# Reshaping a minibinder's interface with a Pseudonocardia ANTAR domain protein

The target was this sequence from an ANTAR domain-containing protein of Pseudonocardia: MPDDLDPSRPDEASRESALLERVEQLETALRSRPAIEQAKGMIMMVHRCDDEQAFRVLIAVSQSSNRKLREVAGEIVAALPADKPLPPDIAAAFDNEVRRLQAAERALDS

The starting design was a 90-residue minibinder: SNSKNKSKLEKQIEKVIKISEELIKFNKKKHKAAKNPKMKKVVVKLFLKYYGPPILELKNVVIEAYKEGLISEETYKRMMKVAKELKKIQ

In silico complex, binder last:
Amino acid sequence: MPDDLDPSRPDEASRESALLERVEQLETALRSRPAIEQAKGMIMMVHRCDDEQAFRVLIAVSQSSNRKLREVAGEIVAALPADKPLPPDIAAAFDNEVRRLQAAERALDS
Amino acid sequence: SNSKNKSKLEKQIEKVIKISEELIKFNKKKHKAAKNPKMKKVVVKLFLKYYGPPILELKNVVIEAYKEGLISEETYKRMMKVAKELKKIQ
Repeated sequence: MPDDLDPSRPDEASRESALLERVEQLETALRSRPAIEQAKGMIMMVHRCDDEQAFRVLIAVSQSSNRKLREVAGEIVAALPADKPLPPDIAAAFDNEVRRLQAAERALDS
Repeated sequence: SNSKNKSKLEKQIEKVIKISEELIKFNKKKHKAAKNPKMKKVVVKLFLKYYGPPILELKNVVIEAYKEGLISEETYKRMMKVAKELKKIQ
């Protein structure tokens, strides 16, 4: 049997197709979903709340501003570290939810 | 399909390299603009956690594609520059 050529060896088109599939998966991993996790992390660090509280803030802002969760998260990730203005509807909703969070925290302090 | 010289693979690699470049550039801007050292640290930590692994895997894919002659040297060098910039984010 010839050992130098394996007829089952992937040809260039098959290797190219496998690499393409990997690259498409990486595009998905780099898009959108990490923005929500980054926004949660920033809210947790700035306002000293847990993951569930940070997620509830994002959900509430998304609902009250009528914007997609990912969009709200992206705006927060862009603005919060620099103390930059958020779009007015997001800013109003975010400030309201942060006040509610902090009011609940103060009520528990003795 | 179009009569362009570049393969579908190389076009898709270039697309994802561009996404990676934009993410790194945006992270640098956030880091520079961050109001205090605590926020600078948060910006770096979260970027590396969520974008570091997929960008490094893209580097591995690009190295494989280049060794097999499936992409240009220009595309390879562009990715190596991205990987270098990612390393500087620490």

The binder's first two helices lay along a helical stretch of the target, from about Glu12 to Val46. The end of the first helix and the loop after it reached another patch, around target Val77 and Pro81. All structures and binding effects described here were predicted by computation, and none was measured. Each mutant was made from, and compared with, the working design, meaning the best design up to that point.

## The Pro34 patch and the ends of the first helix

Arginine in place of binder Tyr50 left predicted binding flat against the starting design. The ring had rested on target Pro34 and Glu37, whereas arginine hydrogen-bonded to the backbone of target Ala29 and Ser32. The new bonds may have offset the lost packing.

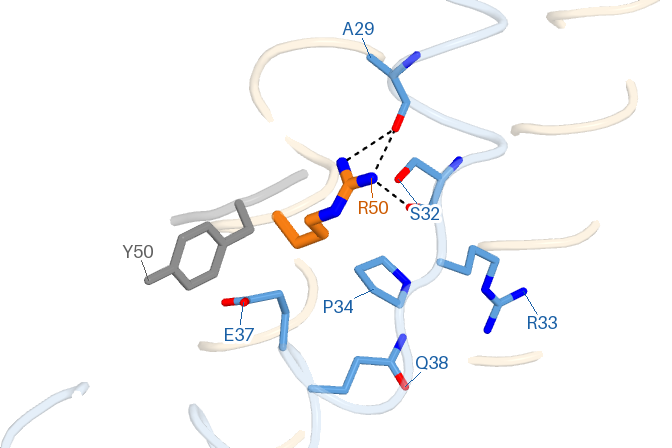
Arginine (orange) in place of binder Tyr50 (gray), with target residues including Ala29, Ser32, Pro34 and Glu37 (blue). Here and below, any dashes link polar atoms that lie close in one sampled model; the text goes by what most predictions agree on, which may be fewer bonds.

With methionine in place of Tyr51, the binder was predicted to bind about equally well. The flexible side chain kept target Pro34 and exchanged Leu30 for Gln38, which also gained a hydrogen bond from binder Lys30. An aromatic ring seemed dispensable in this setting.

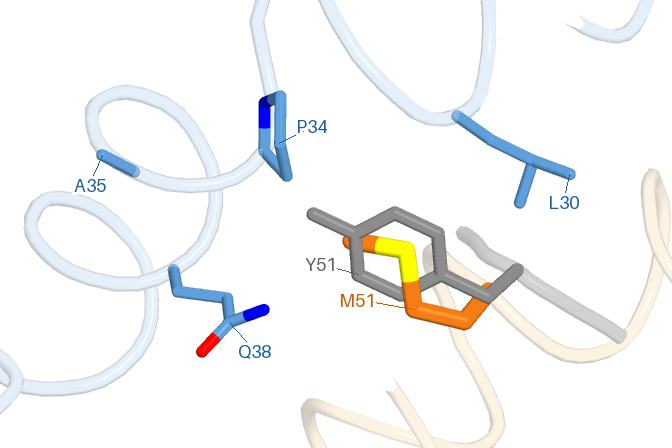
Methionine in place of binder Tyr51, beside target Leu30, Pro34 and Gln38.

The computed outcome of glycine in place of binder Ala33 was no real change in binding. Both residues only grazed target Pro81 and Ala82, so the methyl group probably contributed little.

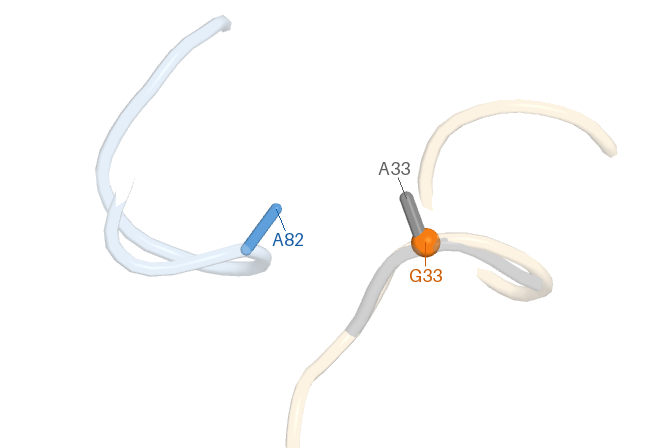
Glycine in place of binder Ala33, near target Ala82.

Leucine in place of binder Tyr51 was expected to leave the complex about as stable. It retained target Pro34 and lost Leu30, suggesting, as methionine had, that hydrophobic cover for the proline sufficed here.

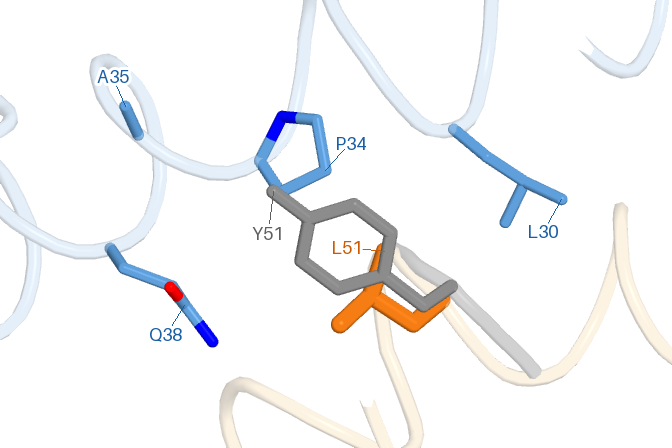
Leucine in place of binder Tyr51, beside target Leu30, Pro34 and Gln38.

Isoleucine in place of binder Leu9 kept modelled binding level. Both isomers lay against target Glu16, Leu19 and Leu20, a surface that apparently accepted either branching pattern. The starting sequence remained the working design.

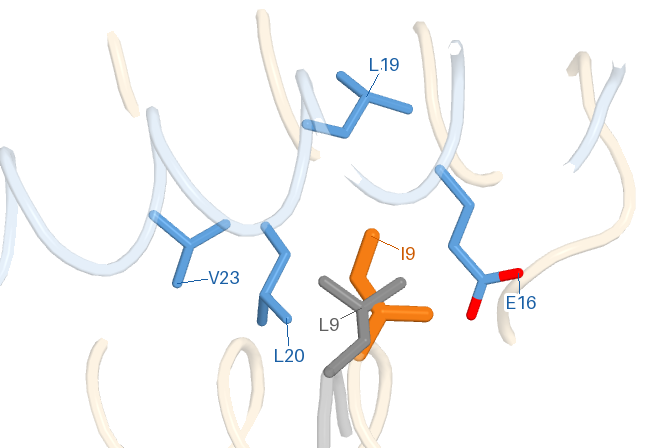
Isoleucine in place of binder Leu9, facing target Glu16, Leu19 and Leu20.

## The surface around target Gln38 and Ala78

With lysine in place of Phe26, the binder was predicted to bind better. Neither side chain at this first-helix position touched the target steadily. Elsewhere, binder Ile19 lost contact with target Arg31, and binder Met39 with target Val46, so the contacts did not explain the gain. Lys26 was carried forward.

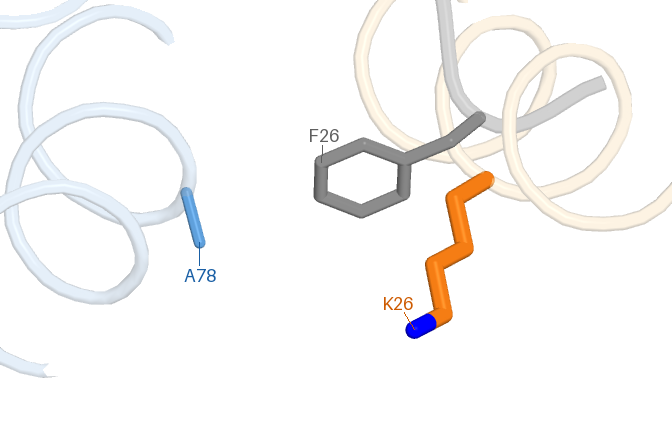
Lysine in place of binder Phe26, with target Ala78.

The outcome of methionine in place of binder Phe47 was a predicted loss of binding. The ring had only brushed target Gln38, and methionine made no lasting contact. Phenylalanine may have braced the binder's second helix, though the interface alone gave no clear reason.

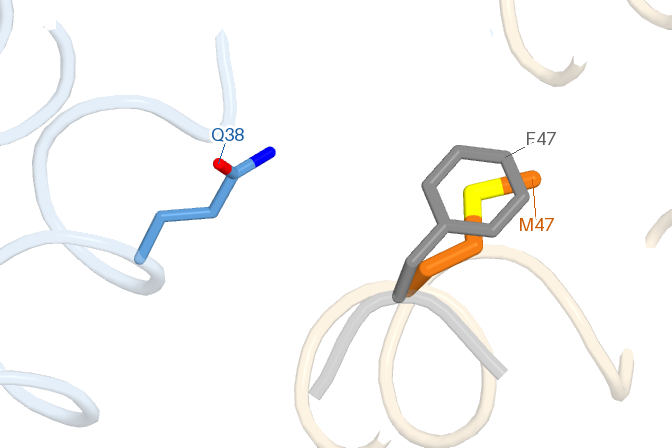
Methionine in place of binder Phe47, near target Gln38.

Asparagine in place of binder Tyr51 was expected to weaken the complex. In the working design, the tyrosine now hydrogen-bonded to the backbone of target Ala35 while resting on Pro34 and Gln38. Asparagine merely skimmed this surface, probably being too short to supply either the bond or the packing.

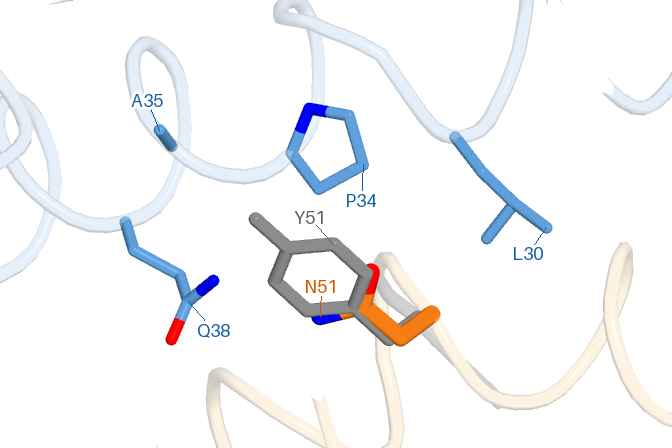
Asparagine in place of binder Tyr51, beside target Pro34, Ala35 and Gln38.

Phenylalanine in place of binder Lys30 raised predicted binding above that of the working design. Lysine, near the end of the first helix, had touched target Val77, and the ring covered Ala78 as well. A broad nonpolar face plausibly suited these small hydrophobic residues better than a flexible, charged chain. Phe30 joined Lys26 in the working design.

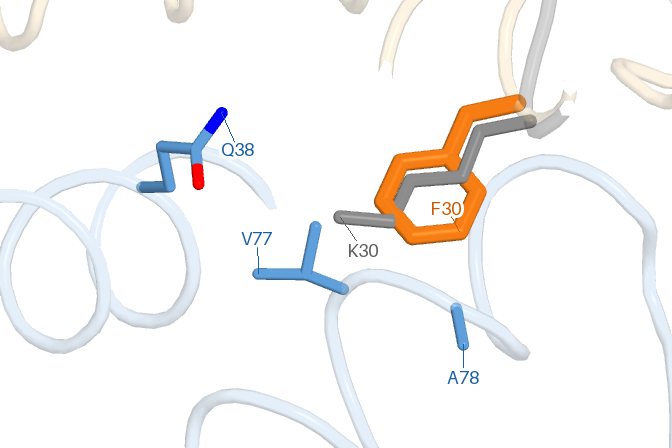
Phenylalanine in place of binder Lys30, facing target Val77 and Ala78.

With phenylalanine in place of Tyr51, the binder was predicted to bind worse. The ring still met target Pro34 and Gln38, but lost Leu30 and, lacking a hydroxyl, the bond to target Ala35. That bond was absent from the starting design, which may explain why methionine and leucine had been tolerated there.

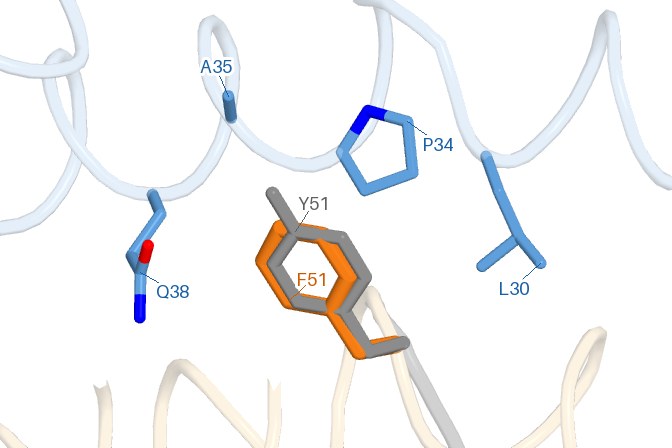
Phenylalanine in place of binder Tyr51, beside target Leu30, Pro34, Ala35 and Gln38.

## The face along target Arg22 and Val23, and its outskirts

Aspartate in place of binder Glu57 brought no real change in computed binding. The shorter acid stayed against target Leu26 but gave up the salt bridge to Arg22, suggesting that this charge pair added little.

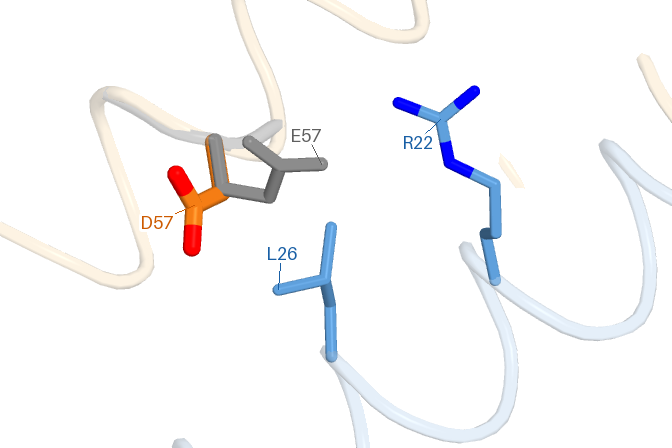
Aspartate in place of binder Glu57, near target Arg22 and Leu26.

Proline in place of binder Val16 was expected to weaken the complex severely. It still touched target Val23 and Glu27, but one turn away, binder Gln12 lost its packing against target Val23 and Glu24 and its hydrogen bond to Glu27. Proline cannot donate the backbone hydrogen bond a helix needs, so it probably distorted this segment.

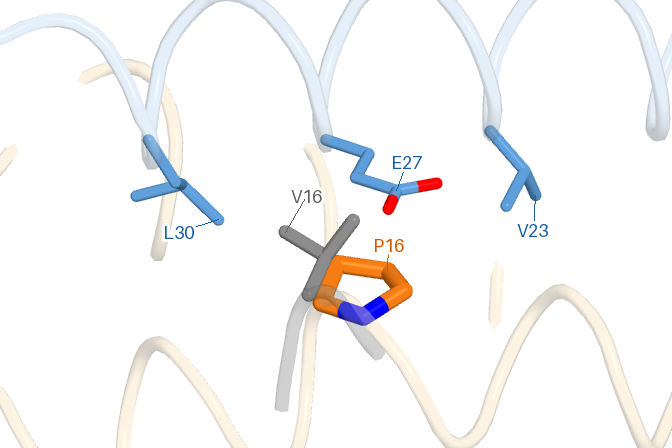
Proline in place of binder Val16, facing target Val23, Glu27 and Leu30.

Lysine in place of binder Glu74 left predicted binding flat. Neither residue engaged the target from this spot on the third helix, which likely explained why reversing the charge mattered so little.

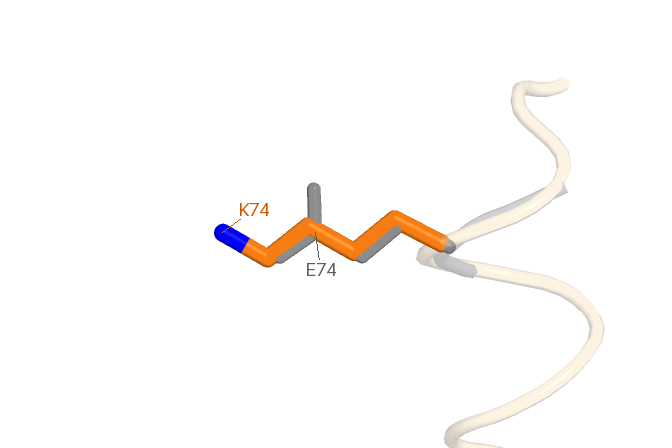
Lysine in place of binder Glu74, with no target residue close enough to show.

## The connecting loop and its flanking helices

With glutamate in place of Lys35, the binder was predicted to hold the target less well. This loop residue kept its backbone hydrogen bond to target Pro81 and gained contact with Ala82, but now put a negative charge near target Asp83. Repulsion may have outweighed the added packing.

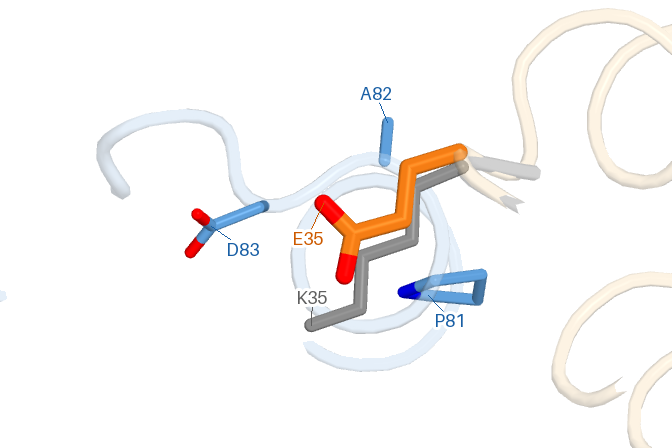
Glutamate in place of binder Lys35, near target Pro81, Ala82 and Asp83.

The outcome of asparagine in place of binder Val16 was a large loss of modelled binding. Valine had nestled against target Val23 and Glu27. Asparagine touched Glu27 and Leu30 and hydrogen-bonded to the Val23 backbone, while binder Ile13 lost contact with that target valine. The new bond probably could not repay the cost of burying a polar amide in a hydrophobic seam.

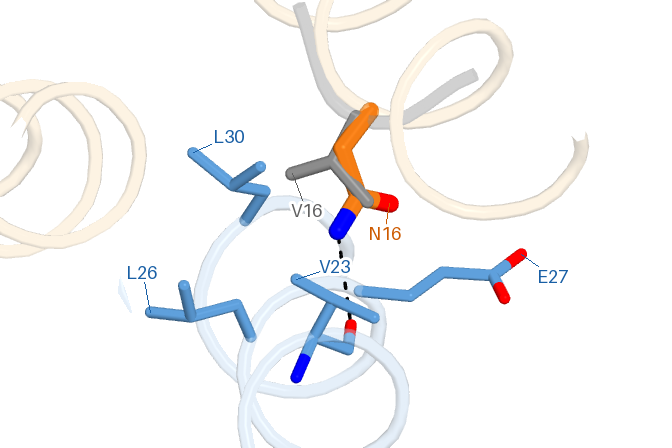
Asparagine in place of binder Val16, facing target Val23, Glu27 and Leu30.

Valine in place of binder Ala65 was expected to leave the strength of the complex essentially unchanged. It settled against target Leu19, which alanine had scarcely reached, but binder Val61, Glu64 and Leu70 gave up contacts nearby. The extra bulk seemed only to redistribute the packing.

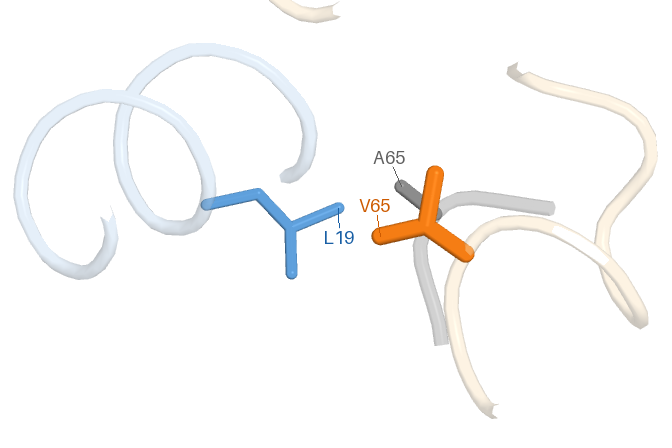
Valine in place of binder Ala65, beside target Leu19.

Isoleucine in place of binder Ala34 sent predicted binding sharply down. Both residues touched target Pro81, but the backbone bond between that proline and binder Lys35 disappeared, as did the bond from binder Tyr51 to target Ala35. The bulky, branched side chain may have displaced the loop and shifted how the binder sat.

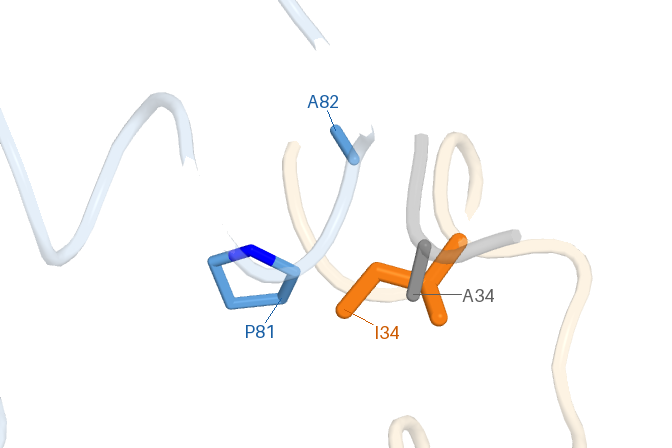
Isoleucine in place of binder Ala34, near target Pro81 and Ala82.

With threonine in place of Val61, the binder was predicted to bind about as well. Similar in shape to valine, threonine stayed against target Arg22 and added a hydrogen bond to it, while losing target Val23. The trade appeared even, and valine was retained.

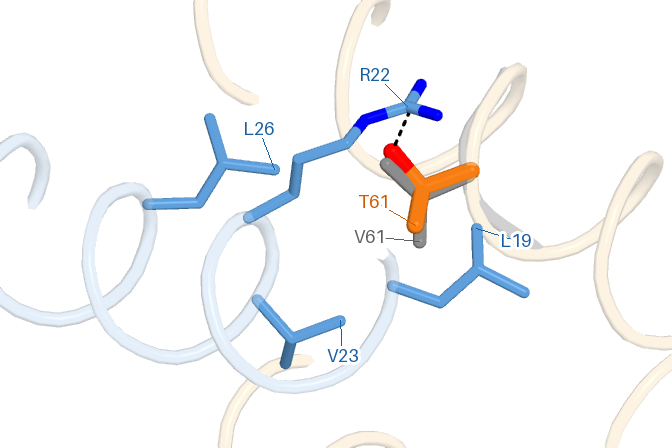
Threonine in place of binder Val61, facing target Arg22 and Val23.

## The whole interface

The best design carried lysine in place of Phe26 and phenylalanine in place of Lys30, and was predicted to bind far better than the start: SNSKNKSKLEKQIEKVIKISEELIKKNKKFHKAAKNPKMKKVVVKLFLKYYGPPILELKNVVIEAYKEGLISEETYKRMMKVAKELKKIQ

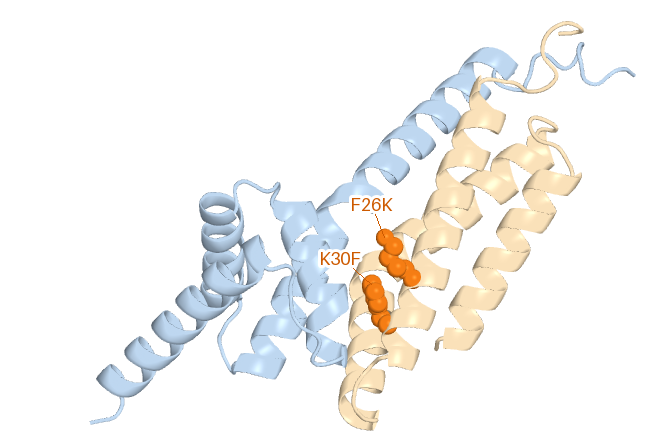
The final complex, with the target pale blue, the binder pale orange, and the substituted Lys26 and Phe30 as orange spheres.

The predictions favored a hydrophobic seam along target Leu19, Val23, Leu26 and Leu30, with a nonpolar, helix-compatible residue such as valine at binder position 16. They preferred phenylalanine at binder position 30, over target Val77 and Ala78, and lysine at 26, for reasons the contacts left open. With Lys26 present, they favored keeping binder Phe47 and Tyr51, the latter covering target Pro34 and bonding to the Ala35 backbone. In the binder's loop, a small residue at 34 appeared to preserve the backbone bond to target Pro81.

The substitutions to avoid most, by these predictions, were proline or asparagine at binder position 16 and isoleucine at 34. An acid at 35 near target Asp83, methionine at 47, and asparagine or phenylalanine at 51 were also unfavorable. Binder positions 9, 33, 50, 57, 61, 65 and 74 accepted the substitutions tried, with no predicted gain.